# Antibody variants against anti-sigma F factor antagonist

The target is the anti-sigma F factor antagonist from Jeotgalibacillus.

Target sequence: MACKVEAEIKGNILLLRMEGELDHHEVESIRSELTQLMDKNEIKHLVLNLSNLEFMDSSGLGLILGRYKSIQKAGGNVVLCSASPQVKRLFEMSGMFRILMVELSEERAFSRLGAVQ

Starting antibody Fv, numbered sequentially along each chain: VH: QVQLVQSGAEVKKPGASVKVSCKAFGYDFTFHPMHWVRQAPGQGLEWVGWIFPLLGSTNYAQKFQGRVTMTRDTSISTAYMELSRLRSDDTAVYYCARFDWRKDALDIWGQGTMVTVSS VL: DIQMTQSPSSVSASVGDRVTIACRASESKGNTLNWYQQRPGKAPQLLIYAISNLQSGVPSRFSGSGSGTDFTLTINSLQPEDFATYYCQQSDYFSSTFGGGTKLEIK

Computed backbone of the complex, before any changes:
């Protein structure tokens, strides 16, 4: 199953919405595209909406962690505003919730990131 | 090939600690939880807990809370399980096993490490 | 914590027989029920995952079924290599529980 990625930029905040399955078949092209987008737009913060992402494997988790490291280097934050049950389990077991902020919606994520700028 | 290779048999006295190692080959060690399961002689399988090597997060069966510590060294793809304050009923074969995310199952098992606790 | 009950605890059968092994969970946790085979002196091996899916390399004479709290492993036409102990396992979100095992012996 392919992974569909939507990107929205609001100031220095990148919103990503992902749908389908994020695995090793998709990760390399997505990584390349996101790197270019984030560099070109001087992105500082990342908002993740993974509500429609049905599966993520170790490659997908590595992609998210790599984006976190880039955002952290820029002094920013990564906010998760939704995830499927399976992705939540992966994030919980992997310890990702120790490094991600969590909000109830995209709007609340933007509001929270505005408060920390 | 994908495999898990465990450290050799151990003989310990009650009250001591034991640390069993499990070295992973042929897959991405950091992104797969490693489970530990034990089997006393003539008995069934008993889940001990897991470690997720990426960030070192763990979860232990309630029976082992306070006595078990799971760690890893990602540079050598090795997981460890340490069990302290050993008693005779800790005598068992201890297995490491890889968790597979798509299956929600333990799809690769180590060969087992016999730990004998005797006075 | 979920408790898993397997029955029978042992069964004696001949090559070519059909054998059915039951597993019952104390609570329903969806379709996270797995089966493992353990040959004498060996580590367990994954046989079936998510109730009915065969692990790679597992012969089609093995099948799994069930729902809710009641699950079954069936072996059609037993072979010599099938004489082993079989364990069911249910995972929930954070933990795992194994059944007590069913020993399948040659008659």
């Amino acid at each position: 199953m392919a992974c569909k990625v939507e990107a929205e930029i609001k100031g220095n905040i990148l919103l990503l919405r992902m749908e389908g399955e994020l695995d090793h078949h998709e990760v390399e092209s997505i990584r390349s595209e996101l790197t270019q987008l984030m560099d070109k737009n001087e992105i500082k913060h990342l908002v993740l909406n993974l509500s429609n992402l049905e599966f993520m494997d170790s490659s997908g988790l590595g992609l998210i962690l790599g984006r976190y490291k880039s955002i952290q280097k820029a002094g920013g934050n990564v906010v998760l505003c939704s995830a499927s049950p399976q992705v939540k389990r992966l994030f919980e077991m992997s310890g990702m919730f120790r490094i991600l902020m969590v909000e109830l919606s995209e709007e609340r994520a933007f509001s929270r990131l505005g408060a920390v700028q | 090939q994908v495999q898990l290779v465990q450290s050799g048999a151990e003989v310990k006295k009650p009250g001591a600690s034991v640390k069993v190692s499990c070295k992973a080959f042929g897959y991405d060690f950091t992104f797969h939880p490693m489970h530990w399961v034990r089997q006393a002689p003539g008995q069934g399988l008993e889940w001990v807990g897991w470690i997720f090597p990426l960030l070192g997060s763990t979860n232990y069966a309630q029976k082992f809370q306070g006595r078990v510590t799971m760690t890893r060294d990602t540079s050598i793809s090795t997981a460890y399980m340490e069990l302290s304050r050993l008693r005779s009923d800790d005598t068992a074969v201890y297995y490491c096993a890889r968790f597979d995310w798509r299956k929600d199952a333990l799809d690769i098992w180590g060969q087992g490490t016999m730990v004998t606790v005797s006075s | 914590d979920i408790q898993m009950t397997q029955s029978p605890s042992s069964v004696s059968a001949s090559v070519g027989d059909r054998v059915t092994i039951a597993c019952r969970a104390s609570e329903s946790k969806g379709n996270t029920l797995n089966w493992y085979q353990q040959r004498p002196g060996k580590a367990p091996q994954l046989l079936i995952y998510a109730i009915s899916n065969l692990q790679s390399g597992v012969p089609s004479r093995f099948s799994g079924s069930g729902s809710g709290t009641d699950f079954t492993l069936t072996i059609n036409s037993l072979q010599p290599e099938d004489f082993a102990t079989y364990y069911c396992q249910q995972s929930d979100y954070f933990s795992s529980t194994f059944g007590g095992g069913t020993k399948l012996e040659i008659k």

Every structure and binding effect described here is computed, and nothing has been measured.

## Step 1: Heavy W50I

What happens when isoleucine replaces heavy Trp50 in CDR-H2?

Prediction: The modelled interface deteriorates, and the starting design remains the current lead. The mutation trades a broad aromatic ring for a smaller, branched side chain, but neither design is placed reliably on the target, so contacts cannot explain the loss.

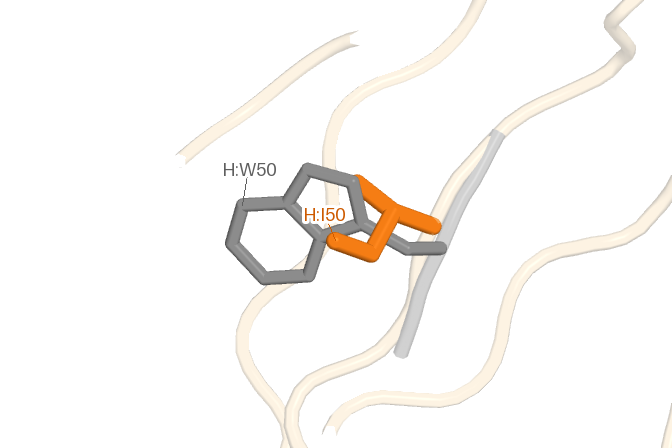
Heavy W50I, with the old binder laid onto the new pose, shows the old side chain in gray and the new in orange; target residues, blue in close-ups, are too distant to draw. Each close-up shows one of several predicted models, with close polar atoms joined by dashes; some don't hold up in repeat predictions, and the text doesn't count them.

## Step 2: Heavy D28T

Does it matter if heavy Asp28 in CDR-H1 becomes threonine?

Prediction: Expected binding is essentially unchanged, and the current lead keeps its aspartate. Heavy Thr28 finds no consistent partner on the target, which may be why removing the negative charge matters little.

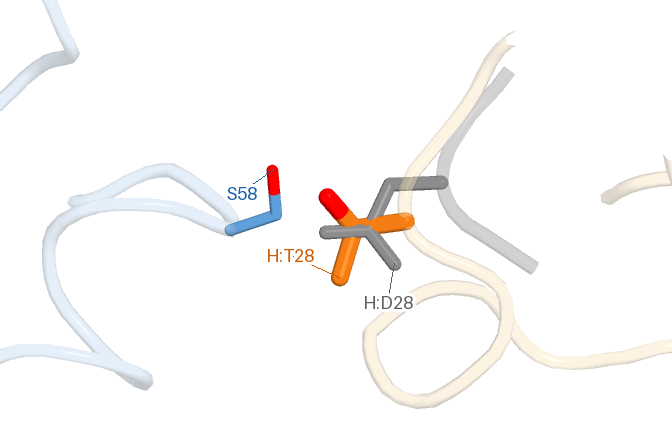
Heavy D28T is shown with target Ser58.

## Step 3: Heavy S57L

How does leucine fare in place of heavy Ser57 in CDR-H2?

Prediction: It brings a large predicted gain, and this variant becomes the current lead. The serine design has no dependable placement, whereas heavy Leu57 rests against target Gly95 and Arg98. Glycine leaves its backbone accessible and arginine has a hydrocarbon stem, so the pair plausibly offers a surface that leucine covers better than small, polar serine.

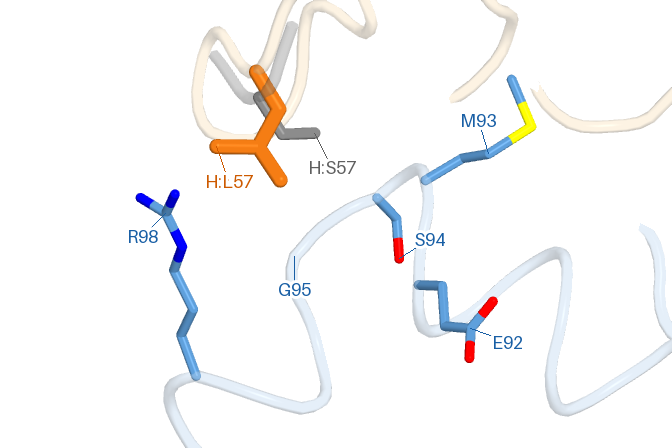
Heavy S57L is shown with target Glu92, Met93, Ser94, Gly95 and Arg98.

## Step 4: Heavy H32R and light F94Y

What comes of pairing heavy H32R in CDR-H1 with light F94Y in CDR-L3?

Prediction: The modelled interface improves, and both mutations are carried forward. Heavy Arg32 only grazes target Ser58, as the histidine does. Light Phe94 hardly reaches target Glu92, but tyrosine, with its added hydroxyl, hydrogen-bonds to that residue and also lies against target Met93. These contacts could help, although neither mutation is tested alone and the credit cannot be divided.

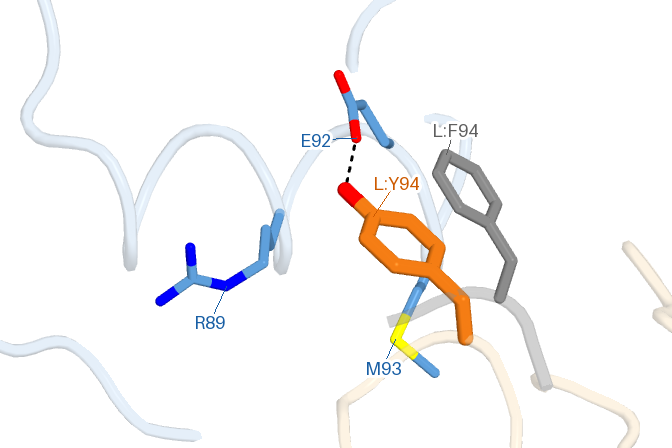
Light F94Y is shown with target Arg89, Glu92 and Met93.

## Step 5: Heavy P33Y

What if heavy Pro33 in CDR-H1 becomes tyrosine?

Prediction: The variant is expected to be a much weaker binder, so the proline stays. Heavy Pro33 sits against target Met93, and with tyrosine the antibody has no well-defined position. The larger ring may crowd this spot, or the loop may need proline's rigidity.

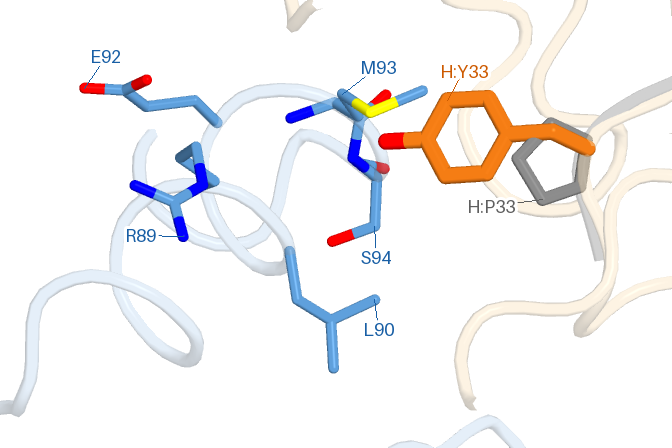
Heavy P33Y, laid onto the earlier design's pose, is shown with target Arg89, Leu90, Glu92, Met93 and Ser94.

## Step 6: Heavy W101M

How does methionine compare with tryptophan at heavy position 101 in CDR-H3?

Prediction: A predicted gain makes this variant the current lead. Heavy Trp101 contacts target Phe55, Asp57, Leu90 and Met93. Methionine keeps target Asp57 and Leu90, gives up the other two and picks up target Ser58. A slimmer, flexible side chain may fit more easily where the target's loop meets its helices.

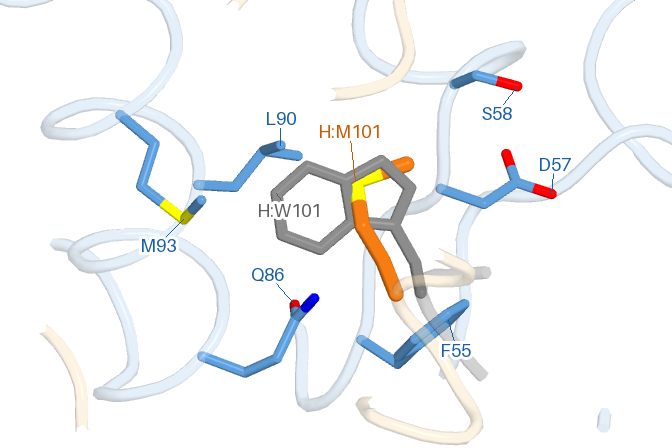
Heavy W101M is shown with target Phe55, Asp57, Ser58, Gln86, Leu90 and Met93.

## Step 7: Heavy F31L

What is the effect of exchanging heavy Phe31 in CDR-H1 for leucine?

Prediction: This design is expected to be a stronger binder and takes over as the current lead. Phenylalanine spreads across target Ser58, Leu61, Gly62 and Leu65, while leucine engages only target Leu61. The narrower contact does not itself explain the gain, though leucine may sit more comfortably against this helix while keeping the pairing hydrophobic.

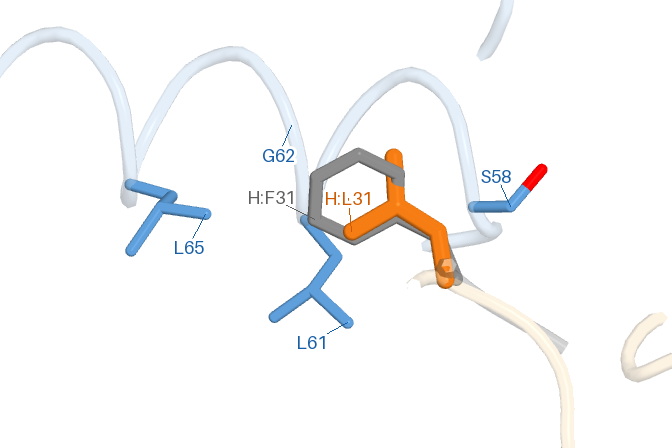
Heavy F31L is shown with target Ser58, Leu61, Gly62 and Leu65.

## Step 8: Heavy R32H and W50V

What follows when heavy Arg32 in CDR-H1 returns to histidine and heavy Trp50 in CDR-H2 becomes valine?

Prediction: The modelled interface deteriorates sharply, and neither mutation is kept. In the current lead, heavy Arg32 just brushes target Ser58 and heavy Trp50 leans on target Met93; the variant cannot be placed with confidence. Valine may be too short to reach the methionine, in line with step 1, but the histidine could also contribute.

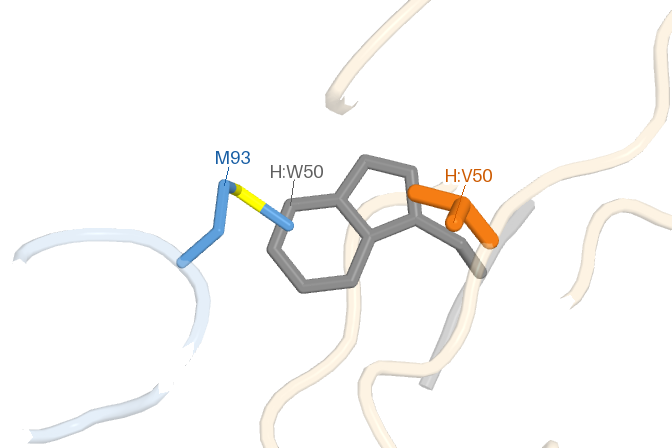
Heavy W50V is shown with target Met93.

## Step 9: Heavy F52M

How does the design respond to methionine in place of heavy Phe52 in CDR-H2?

Prediction: There is a large predicted loss, and the current lead stands. Heavy Phe52 nestles among target Leu61, Leu90, Met93 and Ser94, bridging two helical stretches. With methionine, the binding geometry becomes uncertain. Both side chains are hydrophobic, which suggests that the ring's shape matters here.

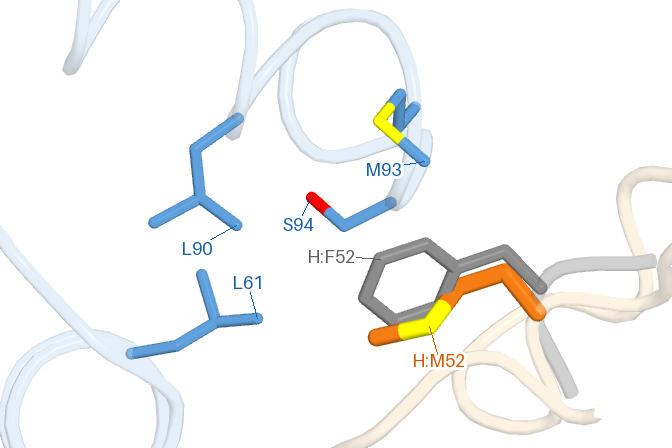
Heavy F52M is shown with target Leu61, Leu90, Met93 and Ser94.

## Step 10: Heavy W50R and L57I

What do heavy W50R and L57I, both in CDR-H2, do together?

Prediction: A far weaker binder is expected, so both are set aside. Heavy Ile57 keeps leucine's contacts with target Gly95 and Arg98. Heavy Arg50 replaces tryptophan's packing against target Met93 with a hydrogen bond to its backbone, and heavy Phe99 now meets that methionine. Placing a charge beside a hydrophobic residue may cost more than the bond repays, though isoleucine's different branching cannot be ruled out.

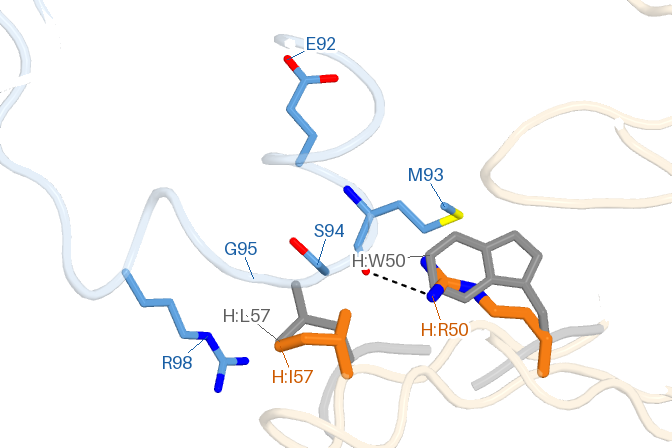
Heavy W50R and L57I are shown with target Glu92, Met93, Ser94, Gly95 and Arg98.

## Step 11: Heavy L31S

What happens if heavy Leu31 in CDR-H1 becomes serine?

Prediction: The predicted loss is large, and leucine is retained. Heavy Leu31 lies against target Leu61, whereas the serine variant has no reliable placement. Serine is probably too small and polar for this patch. Together with step 7, this points to a medium-sized hydrophobic side chain.

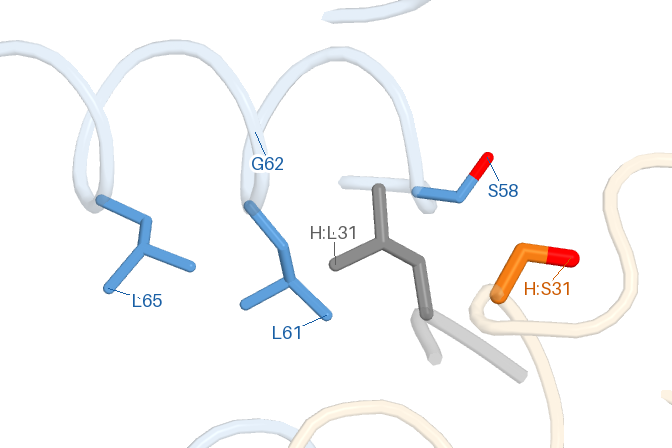
Heavy L31S is shown with target Ser58, Leu61, Gly62 and Leu65.

## Step 12: Heavy L54N

How does asparagine fare in place of heavy Leu54 in CDR-H2?

Prediction: The modelled interface deteriorates greatly, leaving the current lead unchanged. Leucine only skims target Leu65, Ser94 and Met96. Asparagine presses against target Ser94 and hydrogen-bonds to its backbone, and the antibody shifts on the target. The added contacts do not explain the loss; the shift, or the cost of stripping water from an amide in nonpolar surroundings, might.

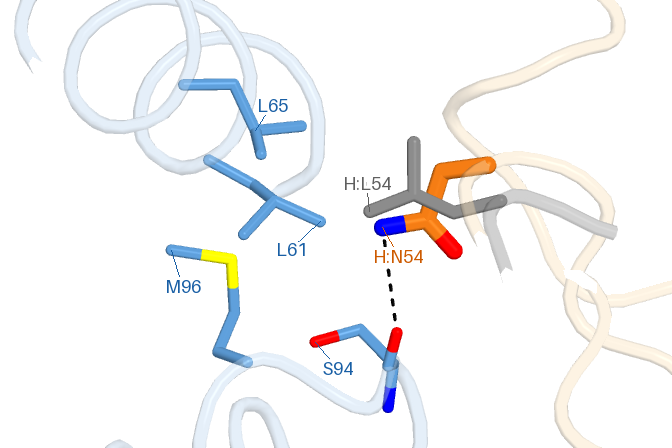
Heavy L54N is shown with target Leu61, Leu65, Ser94 and Met96.

## Step 13: Heavy L55T and light Y93Q

What results from combining heavy L55T in CDR-H2 with light Y93Q in CDR-L3?

Prediction: The pair gives a steep predicted loss and is dropped. In the current lead, heavy Leu55 covers target Gly95 and light Tyr93 rests on target Arg89. The variant's position is too uncertain to assign contacts. Both replacements offer less nonpolar surface for packing, and either or both could be responsible.

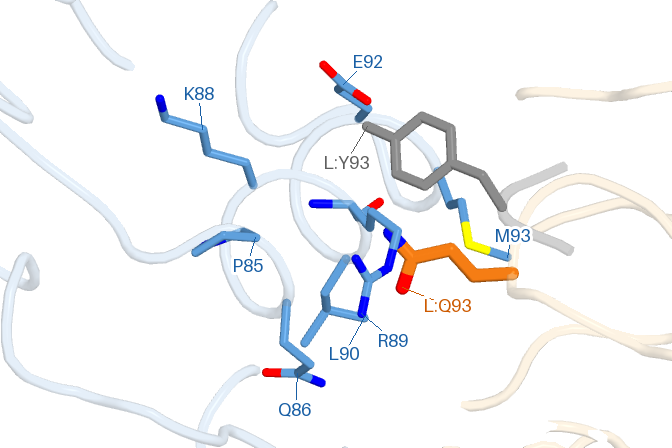
Light Y93Q, laid onto the earlier design's pose, is shown with target residues including Gln86, Lys88, Arg89 and Glu92.

## Step 14: Heavy F52L

What does leucine do in place of heavy Phe52 in CDR-H2?

Prediction: The variant is expected to be a much weaker binder, and phenylalanine stays. The ring contacts target Leu61, Leu90, Met93 and Ser94, while leucine yields no trustworthy model of the complex. As with methionine, hydrophobicity alone seems insufficient to replace a flat aromatic face.

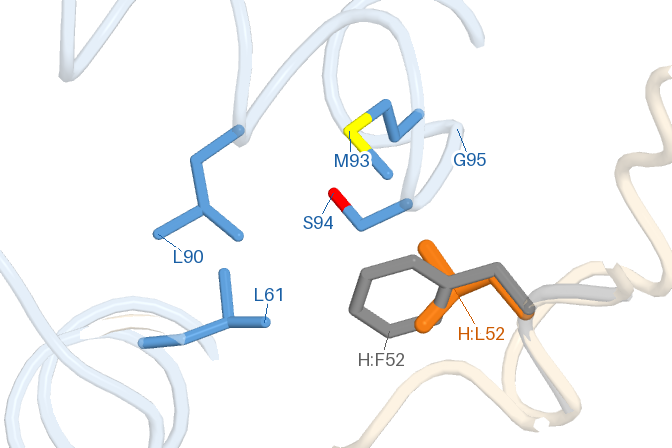
Heavy F52L, laid onto the earlier design's pose, is shown with target Leu61, Leu90, Met93, Ser94 and Gly95.

## What does this target want from a binder?

The best design overall comes from step 7 and carries heavy F31L, H32R, S57L and W101M with light F94Y. Its interface is modelled with confidence, and it is expected to be a far stronger binder than the starting design.

Final sequence: VH: QVQLVQSGAEVKKPGASVKVSCKAFGYDFTLRPMHWVRQAPGQGLEWVGWIFPLLGLTNYAQKFQGRVTMTRDTSISTAYMELSRLRSDDTAVYYCARFDMRKDALDIWGQGTMVTVSS VL: DIQMTQSPSSVSASVGDRVTIACRASESKGNTLNWYQQRPGKAPQLLIYAISNLQSGVPSRFSGSGSGTDFTLTINSLQPEDFATYYCQQSDYYSSTFGGGTKLEIK

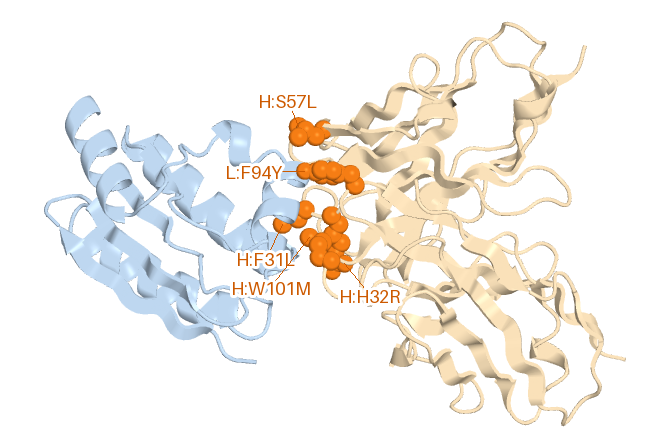
The whole final complex shows the target in pale blue, the binder in pale orange and the side chains that differ from the start as orange spheres.

The predictions favor well-fitted hydrophobic cover for target Leu61, Leu90 and Met93. Heavy Phe52 reaches all three, while heavy Pro33, heavy Trp50 and light Tyr94 gather around the methionine. Leucine at heavy 31 and methionine at heavy 101 are preferred to the bulkier aromatics they replace. Leucines also suit heavy 55 and 57, over target Gly95, and heavy 54 beside them.

Polar partners complete the modelled site. Heavy Arg102 forms salt bridges with target Glu21 and Asp23 and contacts target Phe55, suggesting a place for positive charge, though no step varies it. Light Tyr94 hydrogen-bonds to target Glu92, and light Tyr93 lies against target Arg89.

The predictions disfavor removing the aromatic rings at heavy 50 and 52, putting bulky tyrosine at heavy 33, and introducing small polar residues at heavy 31 or 54. Against this target, they reward side-chain shape and hydrophobic fit more consistently than extra contacts or backbone hydrogen bonds.